Mutations in a minibinder against a Microthrix parvicella toxin

A lone tyrosine marks the binding site on this toxin from Candidatus Microthrix parvicella. It lies in a strand near the N-terminus, with helical surface completing the site. The binder has 66 residues.

Target sequence: MTGPRYELVPAALRHHIDIDDTLHAIDKALSEFHLDAEPPRRPHDRVLVIGPDRSGLLLEVVHIPTDTAYRVIHSMRLRPGTRAKYL

Starting binder: MARWKRYGRRSIPKNATDAEINRAEAELKQELRELGLDPDDPEVRFVYFPANGGRTNIKLYRREAQ

All structures here are predicted, and the binding outcomes are calculated from them rather than measured. At the start, the binder's second strand pairs with target Tyr6 and Leu8, while its first and third strands reach target Ile19, Leu23 and Asp27. Each design is compared with the parent sequence, the best found up to that point.

Design 1. Tryptophan in place of Arg3 probably leaves the binder holding the target less tightly. Arg3, on the binder's first strand, lies near the like charge of target Arg54, so removing it might seem helpful. The variant cannot be placed reliably on the target, however, and no contact explains the loss. The parent sequence stands.

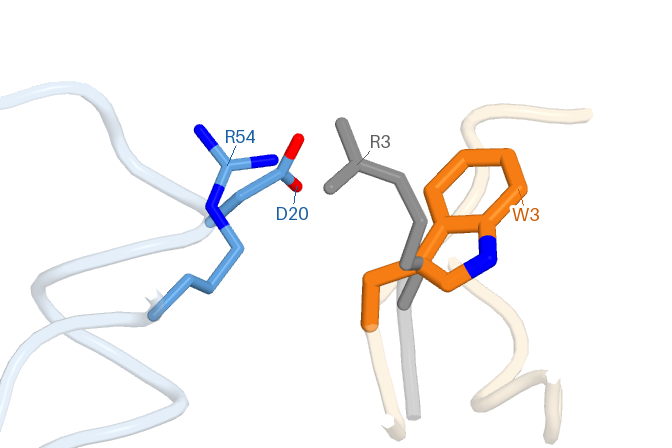
Tryptophan in place of Arg3 near target Asp20 and Arg54, with the old side chain gray, the new one orange and the target's residues blue. Here and below, any dashes link polar atoms that lie close in one sampled model; the text goes by what most predictions agree on, which may be fewer bonds.

Design 2. Bearing asparagine in place of Pro39, the binder is predicted to bind less strongly. The backbone of this loop proline hydrogen-bonds to target Thr2, whereas the variant's position is uncertain. Proline restricts backbone rotation and may hold the loop ready for that bond, so the more flexible asparagine could be a liability. Pro39 stays.

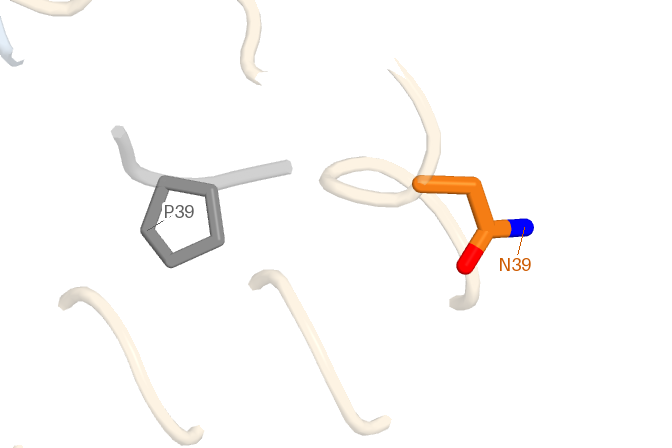
Asparagine in place of Pro39, overlaid on the parent's pose, with no target residue near enough to draw.

Design 3. Arginine in place of Tyr48, with lysine in place of Arg63, weakens predicted affinity. Tyr48, on the second strand, makes backbone hydrogen bonds with target Tyr6 and Leu8 and rests against Glu7; Arg63, on the third, forms a salt bridge with target Asp27. No dependable complex emerges to separate the two effects, and both mutations are dropped.

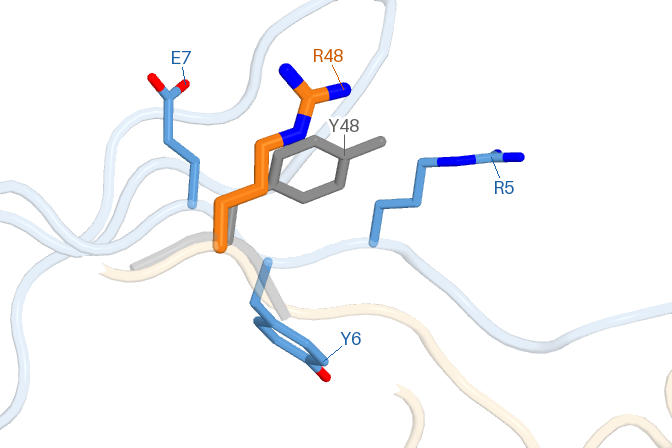
Arginine in place of Tyr48, overlaid on the parent's pose beside target Arg5, Tyr6 and Glu7.

Design 4. With phenylalanine in place of Arg3 and glutamate in place of Lys59, computed binding goes up. Phe3 makes no lasting contact but removes the charge near target Arg54, and Glu59, on the third strand, only grazes target Ile19. Binder Val47 and Tyr61 now meet target Leu23 and binder Trp4 reaches Asp27, while binder Met1 leaves Arg54 and binder Phe49 and Pro50 leave Leu8. Closer seating on the helical surface may explain the gain, though neither mutation can be credited alone. This becomes the parent sequence.

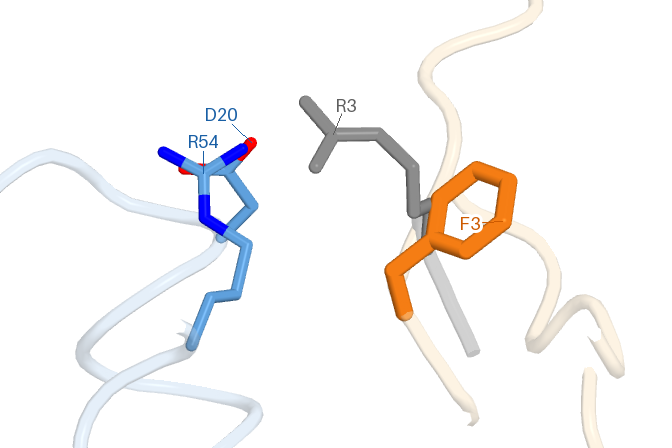
Phenylalanine in place of Arg3, with target Asp20 and Arg54.

Design 5. Aspartate in place of Arg45 and isoleucine in place of Phe49 probably leave the binder far more loosely attached. In the parent, these second-strand residues cover target Gly3, Pro4 and Tyr6, and target Ile19, respectively. The variant finds no convincing placement. Aspartate is short and a poor strand former, a possible but unisolated cause. Neither mutation is kept.

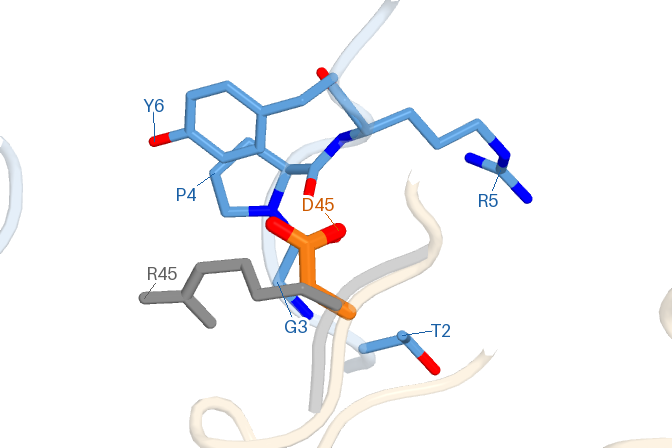
Aspartate in place of Arg45, overlaid on the parent's pose along target Thr2 to Tyr6.

Design 6. Carrying tyrosine in place of Glu59, the binder is expected to bind much less strongly. Glu59 only brushes target Ile19, and a ring might appear the better neighbor for that nonpolar side chain. Yet the model no longer settles on a binding arrangement. So faint a contact does not explain so large a loss, and Glu59 remains.

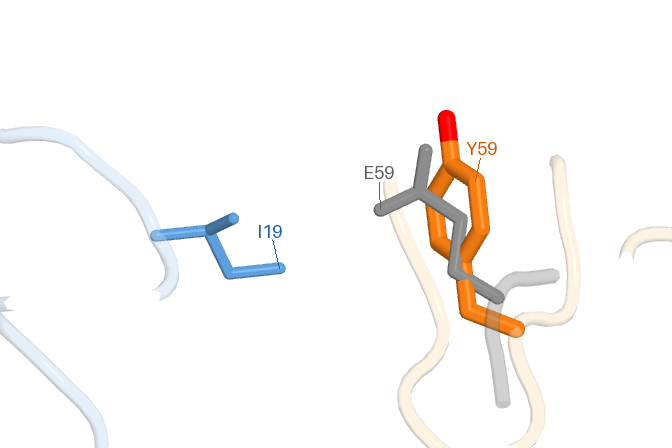
Tyrosine in place of Glu59, with target Ile19.

Design 7. Leucine in place of Phe3, leucine in place of Pro42 and tyrosine in place of Phe49 sharply weaken predicted affinity. In the parent, Phe3 has no steady partner, Pro42 skims target Met1 to Gly3 from a loop, and Phe49 leans on target Ile19. The variant's placement is unreliable. A loosened loop or a hydroxyl on a nonpolar patch could each contribute. All three are discarded.

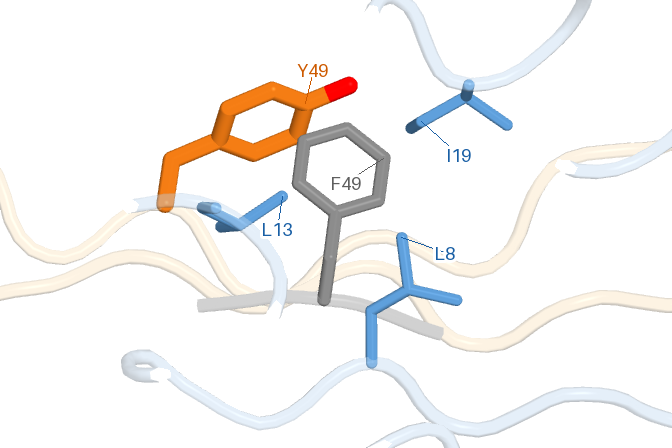
Tyrosine in place of Phe49, overlaid on the parent's pose near target Leu8, Leu13 and Ile19.

Design 8. With glutamate in place of Asp40 and tryptophan in place of Phe49, modelled binding goes down. Glu40 keeps the loop's backbone bonds with target Met1 and Thr2 and adds a hydrogen bond to Thr2. Trp49 extends from target Ile19 to Leu13, and binder Pro50 gains target Val9. These added contacts leave the decline unexplained. The parent sequence is retained.

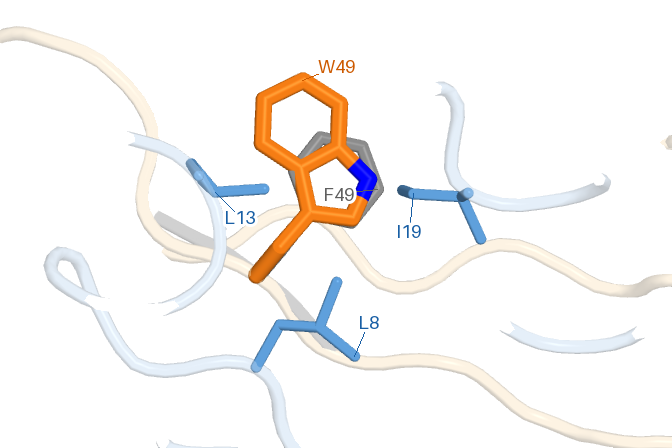
Tryptophan in place of Phe49, with target Leu8, Leu13 and Ile19.

Design 9. Phenylalanine in place of Trp4 probably makes the binder grip the target far more tightly. Both rings lie on target Leu23, His24 and Asp27 from the first strand. Elsewhere, binder Phe46 gains target Arg5 and binder Arg45 loses target Gly3. Since position 4 keeps the same partners, the inference is one of shape: a single flat ring may fit this helical face better than a fused pair. Phe4 enters the parent sequence.

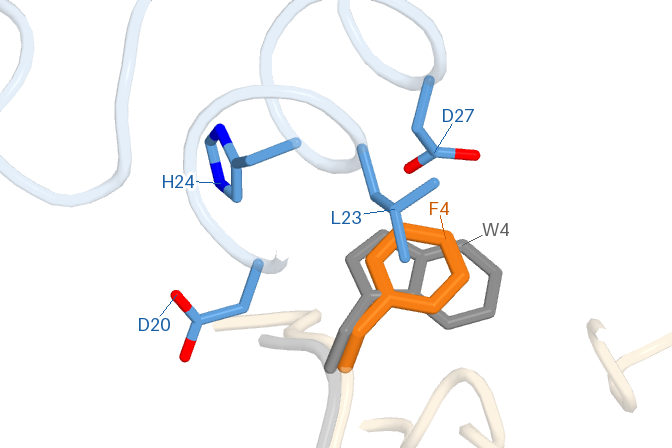
Phenylalanine in place of Trp4, with target Asp20, Leu23, His24 and Asp27.

Design 10. Bearing aspartate in place of Ala2, leucine in place of Phe49 and lysine in place of Arg63, the binder is predicted to bind more strongly. Where Ala2 makes only glancing contact, Asp2 forms a salt bridge with target Lys28, though it also nears the like charge of Asp27. Leu49 holds target Ile19 and adds Leu8. Lys63 keeps arginine's bridge to target Asp27 and its proximity to Lys28. Binder Arg45 also bridges to Asp27, while binder Val47 loses target Tyr6. Charge pairing and nonpolar fit may both help, and all three mutations are carried forward.

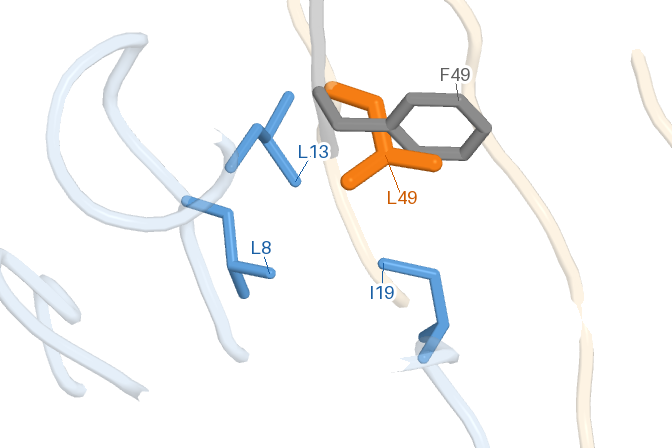
Leucine in place of Phe49, with target Leu8, Leu13 and Ile19.

Design 11. Histidine in place of Arg45 leaves predicted affinity about as it is. His45 gives up the bridge to target Asp27, keeps Pro4 and Tyr6, adds Gly3 and hydrogen-bonds to the backbone of Pro4. Binder Pro39, Asp40 and Phe46 lose contacts with target Thr2, while binder Pro42 bonds to Gly3 and Val47 regains Tyr6. The exchanges apparently balance, and the parent keeps Arg45.

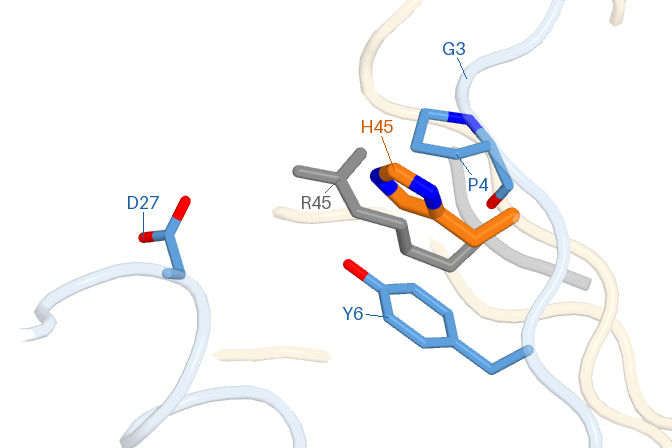
Histidine in place of Arg45, with target Gly3, Pro4, Tyr6 and Asp27.

Design 12. With leucine in place of Phe4, computed binding falls steeply. Leu4 touches target Asp20 and Leu23 but loses His24 and Asp27, and binder Val47 comes away from target Ile19 and Leu23. Nonpolar character alone seems insufficient: a flat ring probably spans this surface and supports neighboring packing as a branched chain cannot. Phe4 stays.

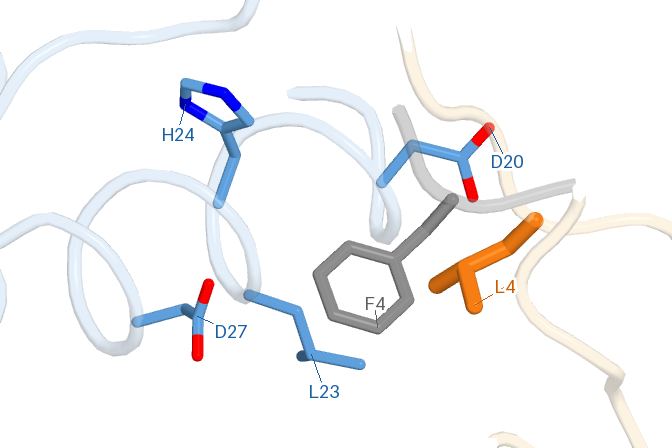
Leucine in place of Phe4, with target Asp20, Leu23, His24 and Asp27.

Design 13. Glycine in place of Asp2 and glutamate in place of Pro50 probably leave the binder much less firmly bound. Gly2 forfeits the bridge to target Lys28 and only grazes His24. Glu50, on the second strand, keeps target Pro10 but loses Leu13, bringing charge to a nonpolar patch. Binder Glu43 also approaches the like charge of target Asp27. Any of these could outweigh a new hydrogen bond from binder Lys29 to target Thr2. The parent sequence is unchanged.

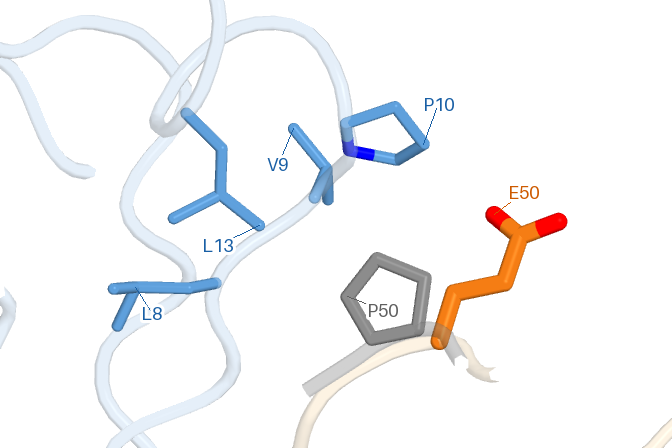
Glutamate in place of Pro50, with target Leu8, Val9, Pro10 and Leu13.

Design 14. Carrying tyrosine in place of Phe3, threonine in place of Val44 and arginine in place of Lys63, the binder is expected to bind with roughly unchanged strength. Tyr3, like Phe3, only brushes target His24. Thr44, similar to valine in shape, preserves the second strand's contact with target Thr2 and backbone bond with Gly3. Arg63 retains the bridge to target Asp27 with less packing, and the backbone of binder Asp2 gains a bond to target His24. These conservative mutations seem tolerated together but are not adopted.

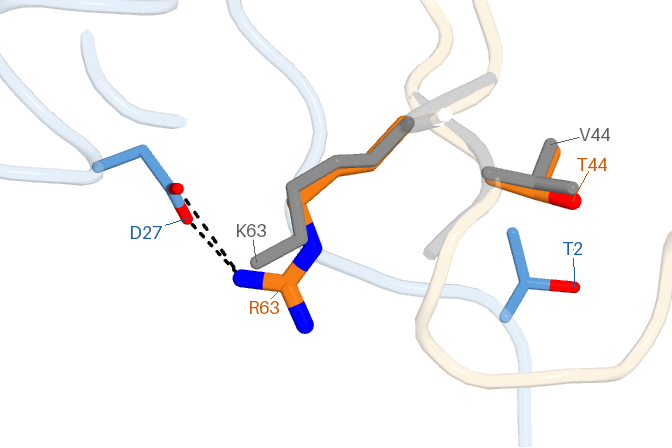
Threonine in place of Val44 and arginine in place of Lys63, with target Thr2 and Asp27.

Design 15. Leucine in place of Asp2, lysine in place of Glu25 and serine in place of Lys29 greatly weaken predicted affinity. Asp2 pairs with target Lys28; on the binder's helix, Glu25 pairs with target Arg5 and Lys29 skims target Thr2. The variant has no trustworthy bound structure. Removing both acidic partners, and putting a positive charge opposite Arg5, plausibly contributes. None is kept.

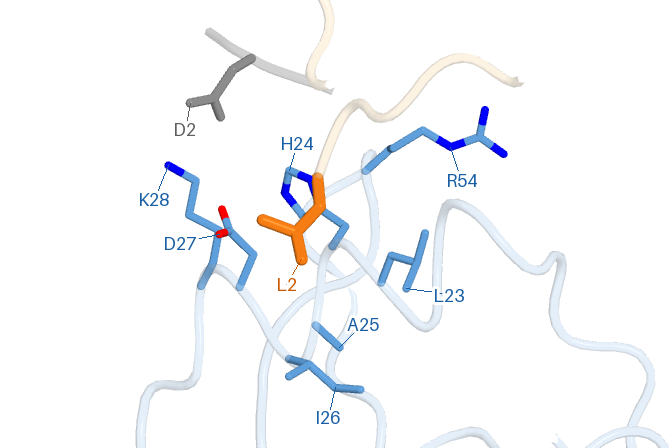
Leucine in place of Asp2, overlaid on the parent's pose near target Leu23 to Lys28 and Arg54.

Design 16. With alanine in place of Val47 and threonine in place of Leu49, modelled binding drops markedly. Val47 presses against target Ile19 and Leu23, whereas Ala47 hardly reaches its neighbors. Thr49 still meets target Leu8 and Ile19, but is smaller and more polar. Binder Tyr48 and Lys63 lose packing with target Glu7 and Asp27, respectively, and binder Lys29 nears target Arg5. An underfilled nonpolar center is a likely cause, and both mutations are set aside.

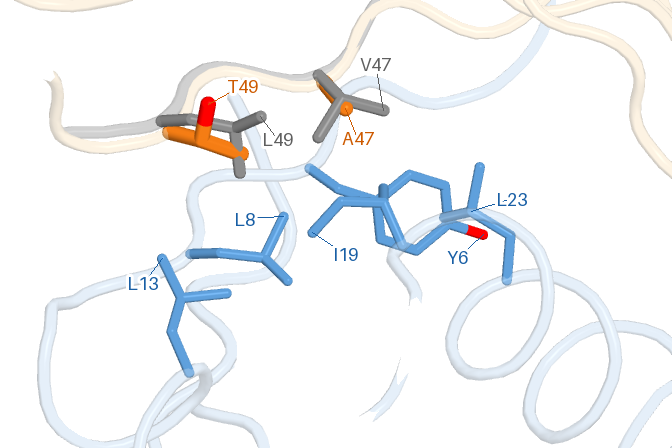
Alanine in place of Val47 and threonine in place of Leu49, with target Tyr6, Leu8, Leu13, Ile19 and Leu23.

Design 17. Valine in place of Asp2, tryptophan in place of Phe4 and phenylalanine in place of Tyr48 probably loosen the binder's hold. Val2 loses the bridge to target Lys28. Trp4 adds target Asp20, Phe48 keeps its strand pairing and adds target Arg5, and binder Asn22 bonds to Arg5 too. Binder Pro39, Asp40 and Val44, however, lose contacts with target Thr2. The result agrees with the earlier preference for Phe4, without isolating it. The parent sequence stands.

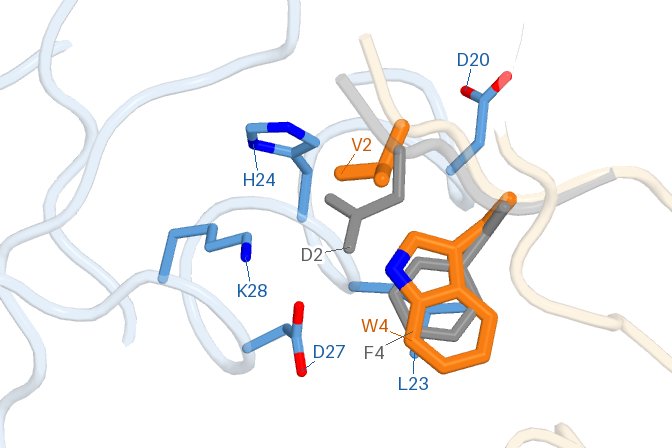
Tryptophan in place of Phe4 and valine in place of Asp2, with target Asp20, Leu23, His24, Asp27 and Lys28.

Design 18. Bearing arginine in place of Val44, the binder is predicted to bind less strongly. Arg44 loses valine's contact with target Thr2 and backbone bond with Gly3, and merely brushes Pro4. Binder Pro39 and Asp40 also lose their bonds to the target's N-terminus. A compact, beta-branched residue, whether valine or threonine, seems to seat this segment better than a long charged one. Val44 stays.

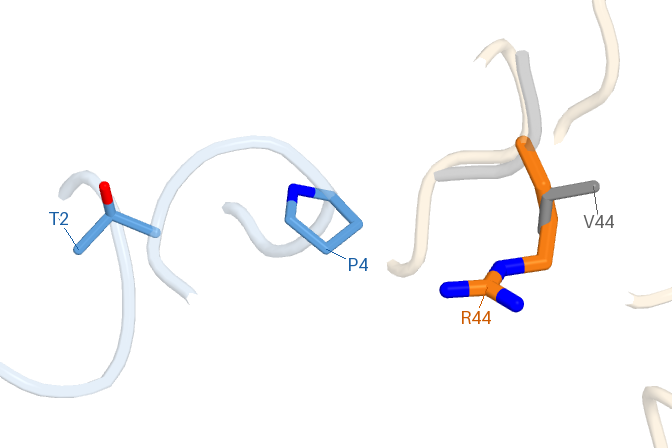
Arginine in place of Val44, with target Thr2 and Pro4.

The best overall is design 10, which carries Asp2, Phe3, Phe4, Leu49, Glu59 and Lys63. It is predicted to bind far better than the starting binder, with a confidently modelled interface.

Final binder: MDFFKRYGRRSIPKNATDAEINRAEAELKQELRELGLDPDDPEVRFVYLPANGGRTNIELYRKEAQ

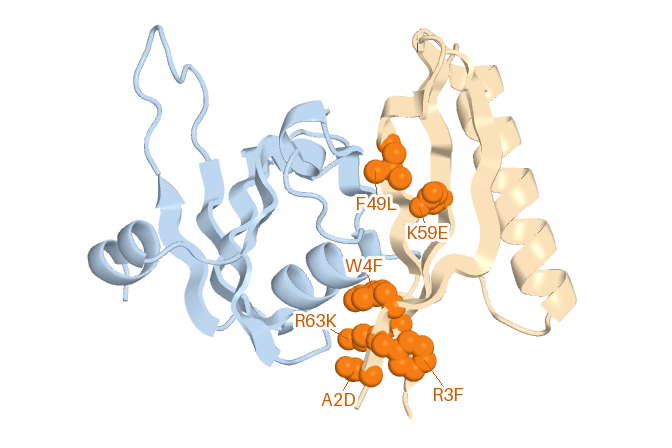
The final complex, with the target pale blue, the binder pale orange and the side chains that differ from the start as orange spheres.

The predictions favor a binder that pairs its second strand with the target's backbone at Gly3, Tyr6 and Leu8 and covers the adjacent nonpolar surface. The clearest preference is phenylalanine at binder position 4, across target Leu23, His24 and Asp27; tryptophan and leucine both fare much worse alone. Binder Val47, Leu49, Pro50 and Tyr61 supply nonpolar cover for target Leu8, Pro10, Leu13, Ile19 and Leu23, and binder Pro39 and a compact residue at 44 suit the target's N-terminus.

Around this center, the models favor acidic residues at binder positions 2 and 25, facing target Lys28 and Arg5, and lysine or arginine at 63, facing target Asp27, although none of these pairings is tested alone. Position 45 accepts arginine or histidine. Tryptophan at 3, asparagine at 39, arginine at 44 and tyrosine at 59 each lower predicted binding. On the evidence of combined mutations, smaller or polar side chains at 47, 49 and 50 are also best avoided.